# Shaping an antibody against a STAS domain protein

The target is a STAS domain-containing protein. Its binding site spans helices and nearby loops, mixing hydrophobic side chains with arginines and aspartates.

Target sequence: MTFFPTPHDLPECTLLGFPSEIDLSNADVVLVGALDVVDARRDRLRLLVLDLTRTHFMDSQGVRVIAGLRVRLPRPAQLRVAARPEGMASRVLELTGMRRDVPVYDNLAEAIES

Starting antibody variable domains: VH: QVQLQESGPGLVKPSETLSLTCTVSGFLSDFDDYHWVRQAPGKGLEWLGVIISFEFKFYNTPFTSRLTISVDTSKNQFSLKLSSVTAADTAVYYCARDSLKDSVHWGQGTLVTVSS VL: EIVLTQSPDFQSVTPKEKVTITCRASQSIHKSLHWYQQKPDQSPKLLIKHASQLVSGIPSRFSGSGSGTDFTLTINSLEAEDAATYYCQQAFDMQGTFGQGTKLEIK

Computed backbone of the complex, before any changes:
């Protein structure tokens, strides 16, 4: 899991790089690790970007992780996902209807800048 | 130990709505997923749906127009409503809790018969 | 839609024998598969998660293997109490699909 520093003069933005595969073997660790980062930033966090552009496999546990983060992110912080077009994560989020609550962008730059 | 108990009418008339409630010992947790599964007499298990994080609902595709799952955290309950039932909906209905850090826990099941 | 096909549908078995049950998925589901045991008039009980992970409290005579489309549940040295119906369940998508079941009976 990878973190980027945020610029001092911008809203706090945290970038989490997701693993290449998300399933039962690691969903727990990914969710808890992401929540630990959120807790460490608490009142300063304004944007959490999940980088799934290198995630080529995701089963139902990946949906569970993203859903869990979405409901636990303290206001006013926003959650965004970067995922490859035609990738499994993008398709799963579209088919489940979660894109209504979690915006998905084609690449990391768009997720950060929008 | 977490315990789950299904409750509701054992007999439902055709075309009416089947309504069941699952009561969970202790508190519902938004880290857990809450499922409904059924089993027609002499048949296999059929997954019906899940609610995740008290908010996100996913239903087995043939049931999407008839099925509603809901949660009442103040009563430690989650519920199933299945509309427009027929004899094909006669089954034992199970609730289940899939815990992030634990195993899956099942209720005892309750038979619901759809008959005139 | 993912379909799980179990084999055999039914097997008559003798105690202490090795028993093998298979589950085939209509598409690759990697290791996103669980195995359940259901005895008559009882709720299902989870045996194996994620294709091969034995659940705490389940006897070590049970094991699971496979990935992709082909999965196996093995009972090493069958006990009389293992007479039950066994189901695989896919955990790949949000549909939670079960196989049709395999019934084991003691001769």
């Amino acid at each position: 899991m990878t973190f980027f520093p945020t610029p001092h003069d911008l809203p706090e933005c945290t970038l989490l790089g997701f693993p290449s595969e998300i399933d039962l073997s690691n969903a727990d660790v990914v969710l808890v690790g992401a929540l630990d980062v959120v807790d460490a930033r608490r009142d300063r966090l304004r944007l959490l970007v999940l980088d799934l552009t290198r995630t080529h496999f995701m089963d139902s546990q990946g949906v569970r992780v993203i859903a869990g983060l979405r409901v636990r992110l303290p206001r006013p912080a926003q959650l965004r996902v970067a995922a490859r077009p035609e990738g499994m994560a993008s398709r799963v989020l579209e088919l489940t209807g979660m894109r209504r609550d979690v915006p998905v962008y084609d690449n990391l730059a768009e997720a950060i800048e929008s | 130990q977490v315990q789950l108990q299904e409750s509701g009418p054992g007999l439902v008339k055709p075309s009416e709505t089947l309504s069941l409630t699952c009561t969970v010992s202790g508190f519902l947790s938004d880290f857990d997923d809450y499922h409904w599964v059924r089993q027609a007499p002499g048949k296999g298990l059929e997954w019906l749906g899940v609610i995740i994080s008290f908010e996100f609902k996913f239903y087995n595709t043939p049931f999407t127009s008839r099925l509603t799952i809901s949660v009442d955290t103040s009563k430690n309950q989650f519920s199933l409503k299945l509309s427009s039932v027929t004899a094909a909906d006669t089954a034992v209905y199970y609730c289940a809790r899939d815990s992030l850090k634990d195993s899956v826990h099942w209720g005892q099941g309750t038979l619901v018969t759809v008959s005139s | 839609e993912i379909v799980l096909t179990q084999s055999p549908d039914f097997q008559s078995v003798t105690p202490k024998e090795k028993v093998t049950i298979t589950c085939r998925a209509s598409q690759s589901i990697h290791k996103s598969l669980h195995w359940y045991q259901q005895k008559p008039d009882q709720s299902p009980k989870l045996l194996i998660k994620h294709a091969s992970q034995l659940v705490s409290g389940i006897p070590s005579r049970f094991s699971g293997s496979g990935s992709g489309t082909d999965f196996t549940l093995t009972i090493n040295s069958l006990e009389a109490e293992d007479a039950a119906t066994y189901y695989c369940q896919q955990a790949f998508d949000m549909q939670g699909t079960f196989g049709q079941g395999t019934k084991l009976e003691i001769k």

Residues are numbered sequentially along each chain, not by an antibody convention. Every structure and binding outcome here is computed rather than measured. Each round tests one or more swaps against the baseline, the best design so far.

## The light chain and the target's loops

Does light-chain H30Y render the antibody less effective at binding in the model? Yes, it is predicted to be less effective. Histidine rests against target F57; the larger tyrosine keeps that contact and also reaches target M88, while light-chain H50 gains a hydrogen bond to target D23. These gains do not explain the decline, and the swap is dropped.

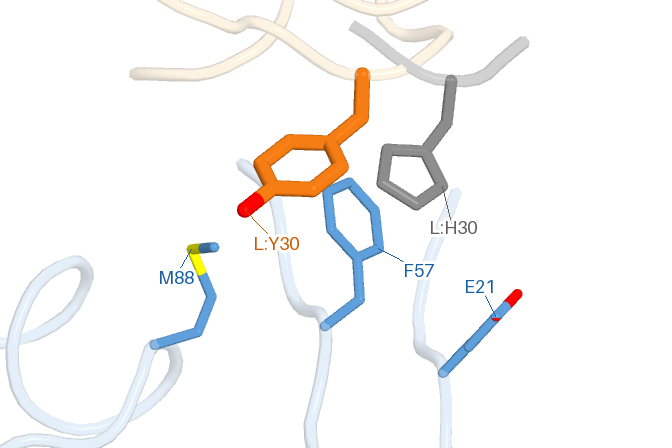
Light-chain H30Y near target E21, F57 and M88, with the old side chain gray, the new one orange and target residues blue. Each close-up shows one of several predicted models, with close polar atoms joined by dashes; the description keeps to bonds found in a majority of the models.

True or false: light-chain H30I with H50Y would boost predicted affinity? False; computed affinity goes down, and neither swap stays. Isoleucine touches target F57 and M88. Tyrosine gives up histidine's contact with target D23 but hydrogen-bonds to target D59 and the L24 backbone. Meanwhile, light-chain F92 leaves target F57 and meets target V92. That rearrangement may be costly, but neither swap can be blamed alone.

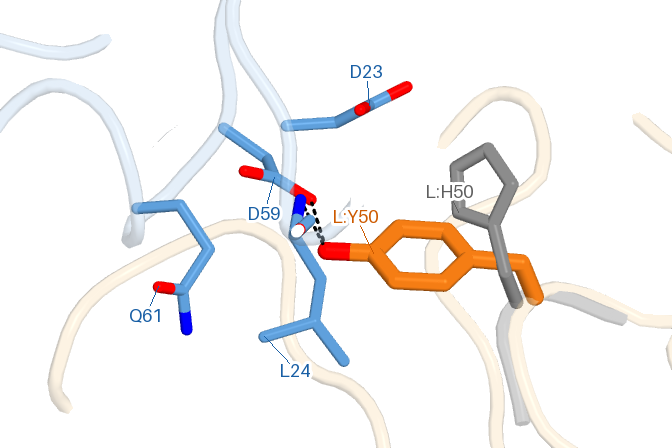
Light-chain H50Y near target D23, L24, D59 and Q61, with the old binder laid onto the new pose.

## Around target R64, V71 and F57

True or false: heavy-chain E55S with D98E would cost some predicted binding? False; modelled binding is retained at about the same level. The short serine only grazes target V71, where glutamate sat snugly. Heavy-chain position 98 keeps its backbone hydrogen bond with target R64 but loses the salt bridge. Neither lost contact seems essential, and the baseline stands.

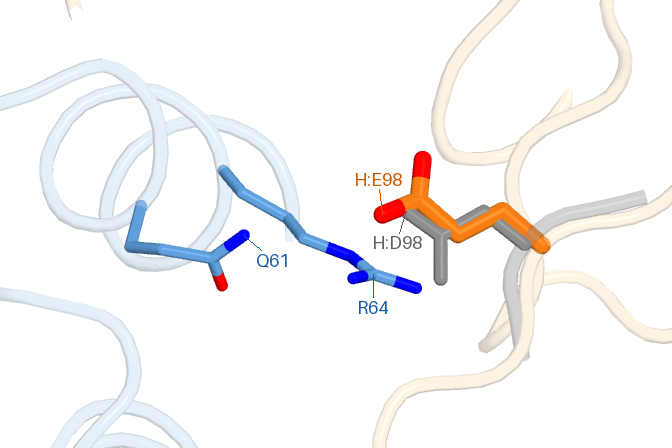
Heavy-chain D98E beside target Q61 and R64.

Would heavy-chain L100W likely compromise the hold on the target? Unlikely; the predicted hold stays about the same. Leucine lies against target D28 and R64, and tryptophan extends that footprint to A27, L31 and V65. Covering more of this partly charged patch apparently brings no net benefit, so leucine stays.

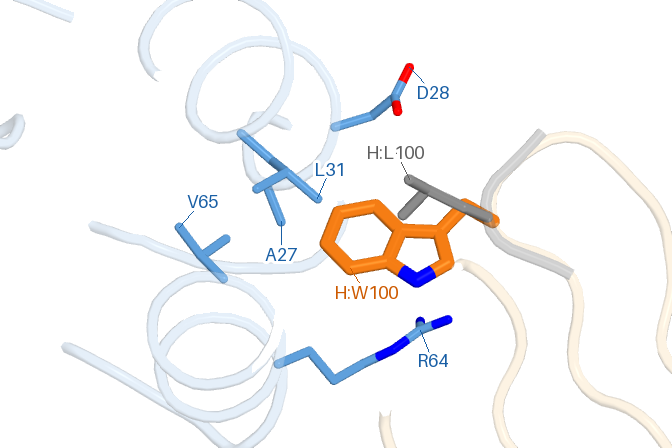
Heavy-chain L100W among target A27, D28, L31, R64 and V65.

Is the light-chain H30L variant expected to bind less or more avidly than the baseline? Far less avidly, by prediction, and it is discarded. Histidine contacts target F57, whereas the leucine variant cannot be placed reliably. Since the tyrosine and isoleucine variants also fall behind, histidine's compact, polar ring may suit this spot better than a more hydrophobic group.

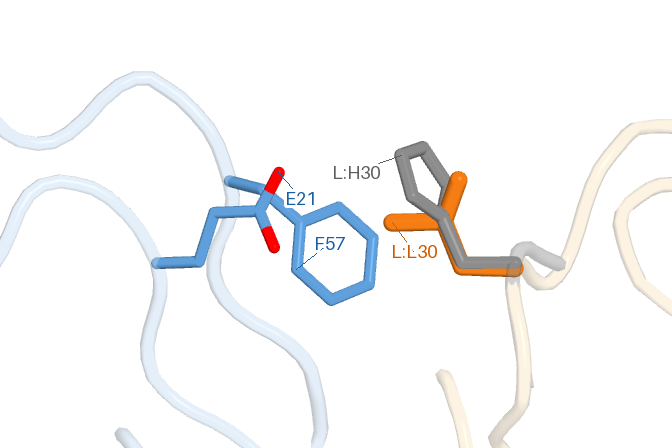
Light-chain H30L laid onto the earlier pose, near target E21 and F57.

In which direction do heavy-chain E55W and L100R together shift predicted affinity? Upward; affinity likely rises, and both swaps enter the baseline. Tryptophan lies against target V71 as glutamate did, but offers it a broad nonpolar face. Arginine adds a salt bridge to target D28, which leucine could only touch, while heavy-chain D98 loses its backbone hydrogen bond with target R64. Both swaps look chemically well matched, but this round cannot divide the credit.

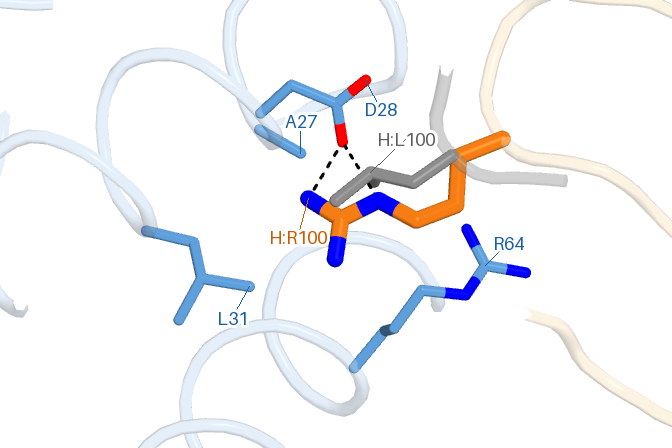
Heavy-chain L100R near target A27, D28, L31 and R64.

## Around target L24, S60 and R64

Do light-chain K49G and F92I render the antibody less effective in the model? Yes, predicted binding is far weaker, and both are dropped. In the baseline, the framework lysine leans on target L24, while phenylalanine touches target F57, D59 and M88 and shares a backbone hydrogen bond with S60. The variant has no dependable pose. Losing the lysine side chain, the aromatic ring or both may remove needed support.

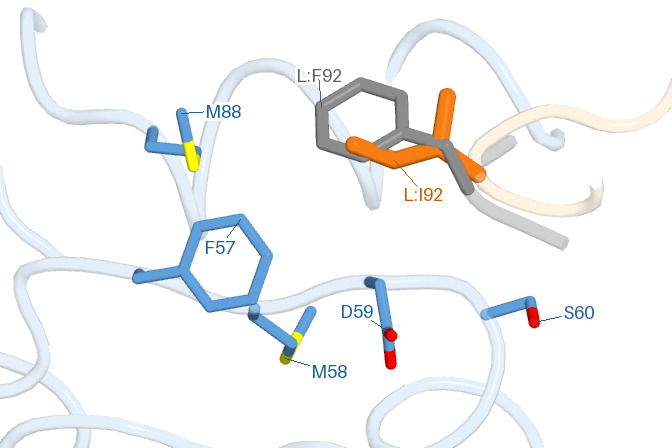
Light-chain F92I laid onto the earlier pose, near target F57, D59, S60 and M88.

True or false: heavy-chain D33P with D98S would boost predicted affinity? False; computed affinity falls steeply, so both aspartates stay. Heavy-chain D33 forms a salt bridge with target R64, which heavy-chain D98 now only brushes. The pair removes both negative charges, and proline may also distort the backbone. With the variant's placement uncertain, these explanations remain inferences.

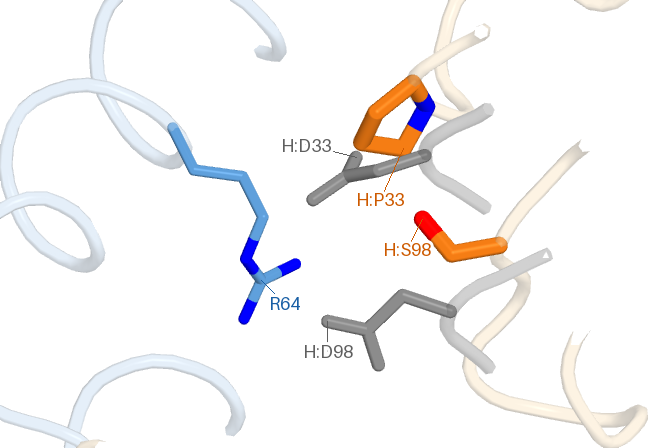
Heavy-chain D33P and D98S beside target R64.

True or false: light-chain H34L would cost some predicted binding? False; modelled binding is roughly retained. Histidine only skims target L24, and leucine makes no consistent target contact, so there seems little to lose. Heavy-chain I52 picks up a contact with target R64 without evident benefit, and the baseline is unchanged.

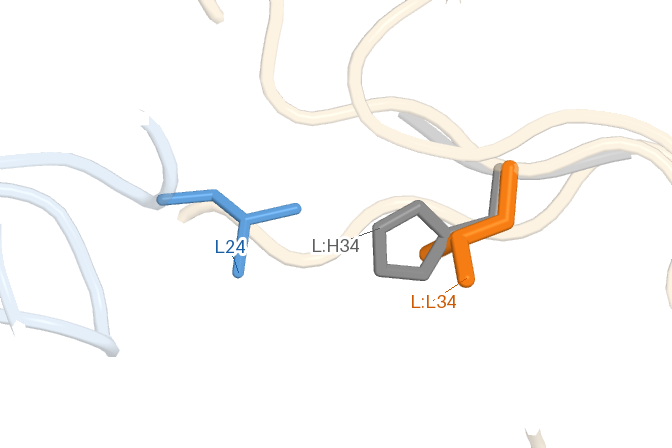
Light-chain H34L near target L24.

## Heavy-chain CDR2 and the two CDR3 loops

Would heavy-chain F56Y likely compromise the hold? Unlikely; the predicted hold tightens, and tyrosine joins the baseline. The ring keeps its contacts with target A67, R70, V71, M98 and D101, and its new hydroxyl hydrogen-bonds to D101. Heavy-chain S53 also gains a hydrogen bond to target R72. The benefit plausibly comes from adding polar bonds while preserving the ring's packing.

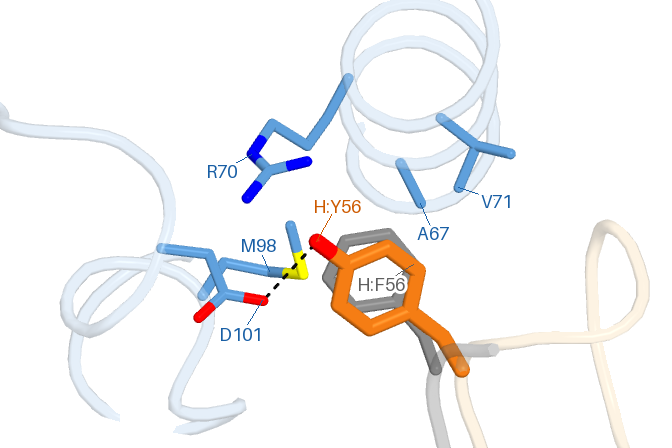
Heavy-chain F56Y among target A67, R70, V71, M98 and D101.

Is the light-chain D93N variant expected to bind less or more avidly than the baseline? Far less avidly in the model, so aspartate stays. It makes only glancing contact with target S60, yet its neutral counterpart leaves the antibody without a trustworthy pose. The contacts do not explain so large an effect.

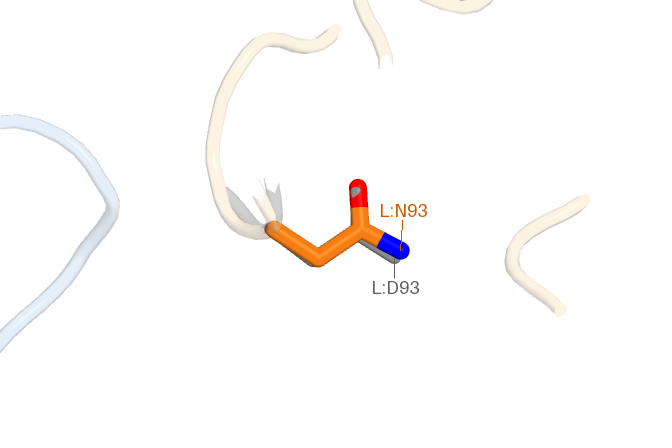
Light-chain D93N laid onto the earlier pose, with no target residue close enough to draw.

Which way does predicted affinity move when heavy-chain R100L accompanies light-chain D93N? Downward; it likely drops a long way, and the pair is rejected. Leucine cannot form arginine's salt bridge with target D28, though it removes a positive charge close to target R64. No reliable complex emerges. Because light-chain D93N alone is already very damaging, the cost of reverting to leucine is unknown.

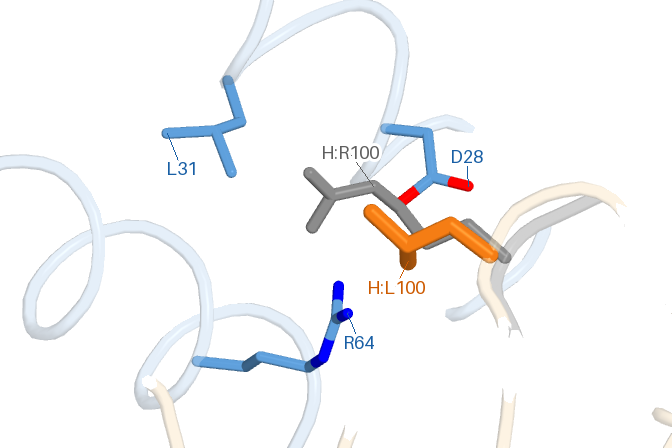
Heavy-chain R100L laid onto the earlier pose, near target D28, L31 and R64.

## Light-chain CDR1 near target L24 and D59

Does light-chain H34F render the antibody less effective in the model? Yes, predicted binding weakens, and histidine stays. Phenylalanine settles against target L24, which histidine hardly reaches, but light-chain S32 loses its packing against target D59. Since leucine is tolerated here, the larger ring may be the problem, nudging a neighbour out of place.

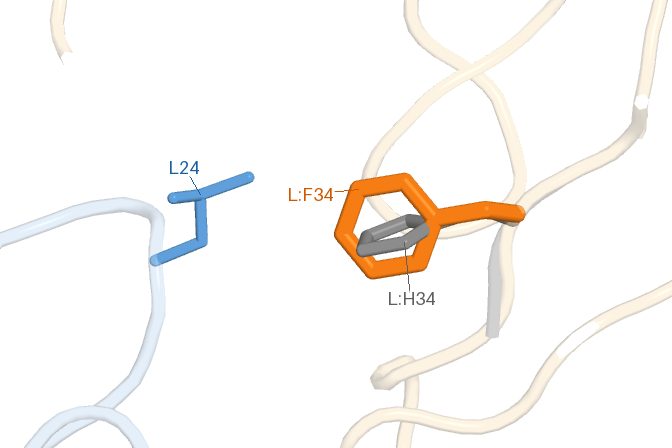
Light-chain H34F beside target L24.

True or false: light-chain S32Y would boost predicted affinity? False; computed affinity drops sharply, and the swap is set aside. Serine sits against target D59 and hydrogen-bonds to it, while the tyrosine variant finds no convincing placement. Tyrosine also has a hydroxyl, but carries it on a ring that probably does not fit this space.

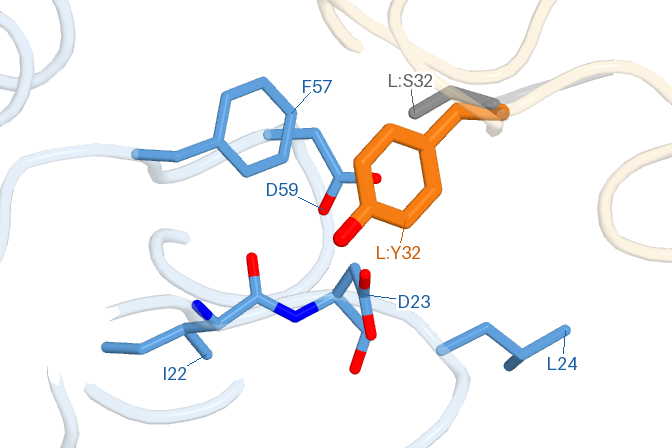
Light-chain S32Y laid onto the earlier pose, near target D23, L24, F57 and D59.

## Across the target's helices

True or false: heavy-chain Y56E would cost some predicted binding? True; much of the modelled binding is lost, so tyrosine remains. The variant's pose is unresolved, but glutamate would take the ring away from target A67, V71 and M98. It would also put a negative charge near target D101, likely replacing a hydrogen bond with repulsion.

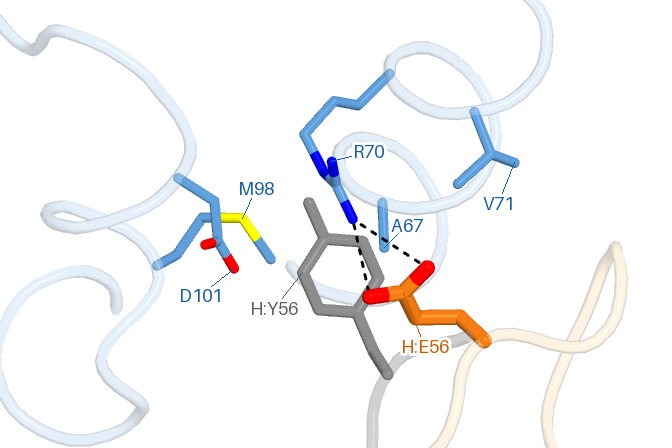
Heavy-chain Y56E among target A67, R70, V71, M98 and D101.

Would light-chain D93N with M94P likely compromise the hold? Yes, the predicted hold loosens, and neither is kept. Asparagine grazes target S60 as aspartate does, and proline retains methionine's contacts with target S60, V63 and T96. Heavy-chain S53 loses its hydrogen bond to target R72. The decline is milder than with light-chain D93N alone, for reasons the contacts do not reveal.

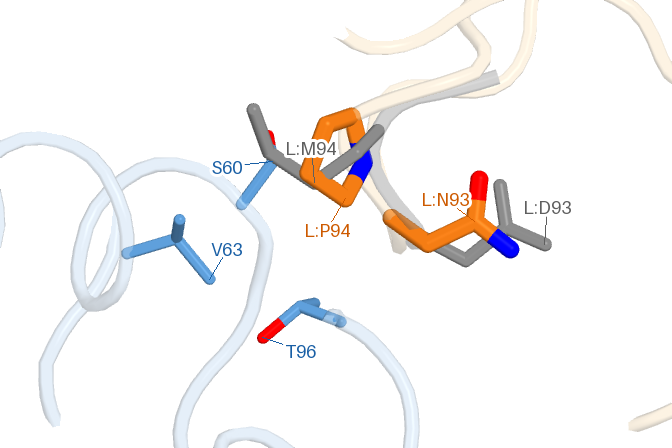
Light-chain M94P and D93N with target S60, V63 and T96.

Is a variant with heavy-chain F31L and light-chain M94P expected to bind less or more avidly than the baseline? Far less avidly, by prediction, and both are dropped. Leucine still touches target R72 but loses phenylalanine's contact with L35 and backbone hydrogen bond with R64. Proline lacks methionine's contact with target V63. Heavy-chain D30 and S53 lose hydrogen bonds to target R72, and heavy-chain Y56 parts from target R70. The smaller side chains may unsettle this whole face, though their shares cannot be separated.

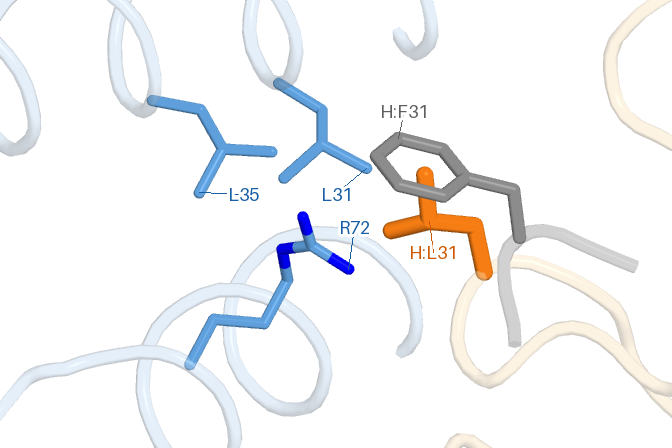
Heavy-chain F31L near target L31, L35 and R72.

## The whole interface

The best design carries heavy-chain E55W, F56Y and L100R with an unchanged light chain, and is predicted to bind far better than the start, with a confidently modelled interface.

Final sequences: VH: QVQLQESGPGLVKPSETLSLTCTVSGFLSDFDDYHWVRQAPGKGLEWLGVIISFWYKFYNTPFTSRLTISVDTSKNQFSLKLSSVTAADTAVYYCARDSRKDSVHWGQGTLVTVSS VL: EIVLTQSPDFQSVTPKEKVTITCRASQSIHKSLHWYQQKPDQSPKLLIKHASQLVSGIPSRFSGSGSGTDFTLTINSLEAEDAATYYCQQAFDMQGTFGQGTKLEIK

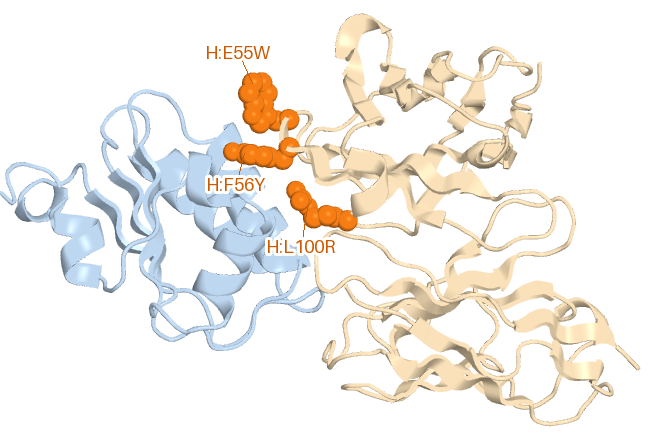
The final complex, with the target pale blue, the binder pale orange and side chains that differ from the start as orange spheres.

On the heavy chain, the predictions favor aromatic rings against the helices: F31 by target L35 and R72, W55 on target V71, and Y56, whose hydroxyl reaches target D101. They also favor complementary charges, with heavy-chain D30, D33 and R100 facing target R72, R64 and D28 respectively. The evidence for W55 and R100 is joint, while Y56 helps as a single swap.

On the light chain, they favor the starting residues: compact H30 on target F57, small, hydrogen-bonding S32 at target D59, and acidic D93 despite its slight contact. Light-chain K49 and H50 cover target L24, and hydrophobic F92 and M94 flank target S60, though these are tested only in paired swaps.

The predictions argue against bulky rings at light-chain 32 and 34, a negative charge at heavy-chain 56, and, more tentatively, removing the acids facing target R64. Extra contact alone does not improve these designs; the favored changes match the charge, polarity and shape of the target residues they meet.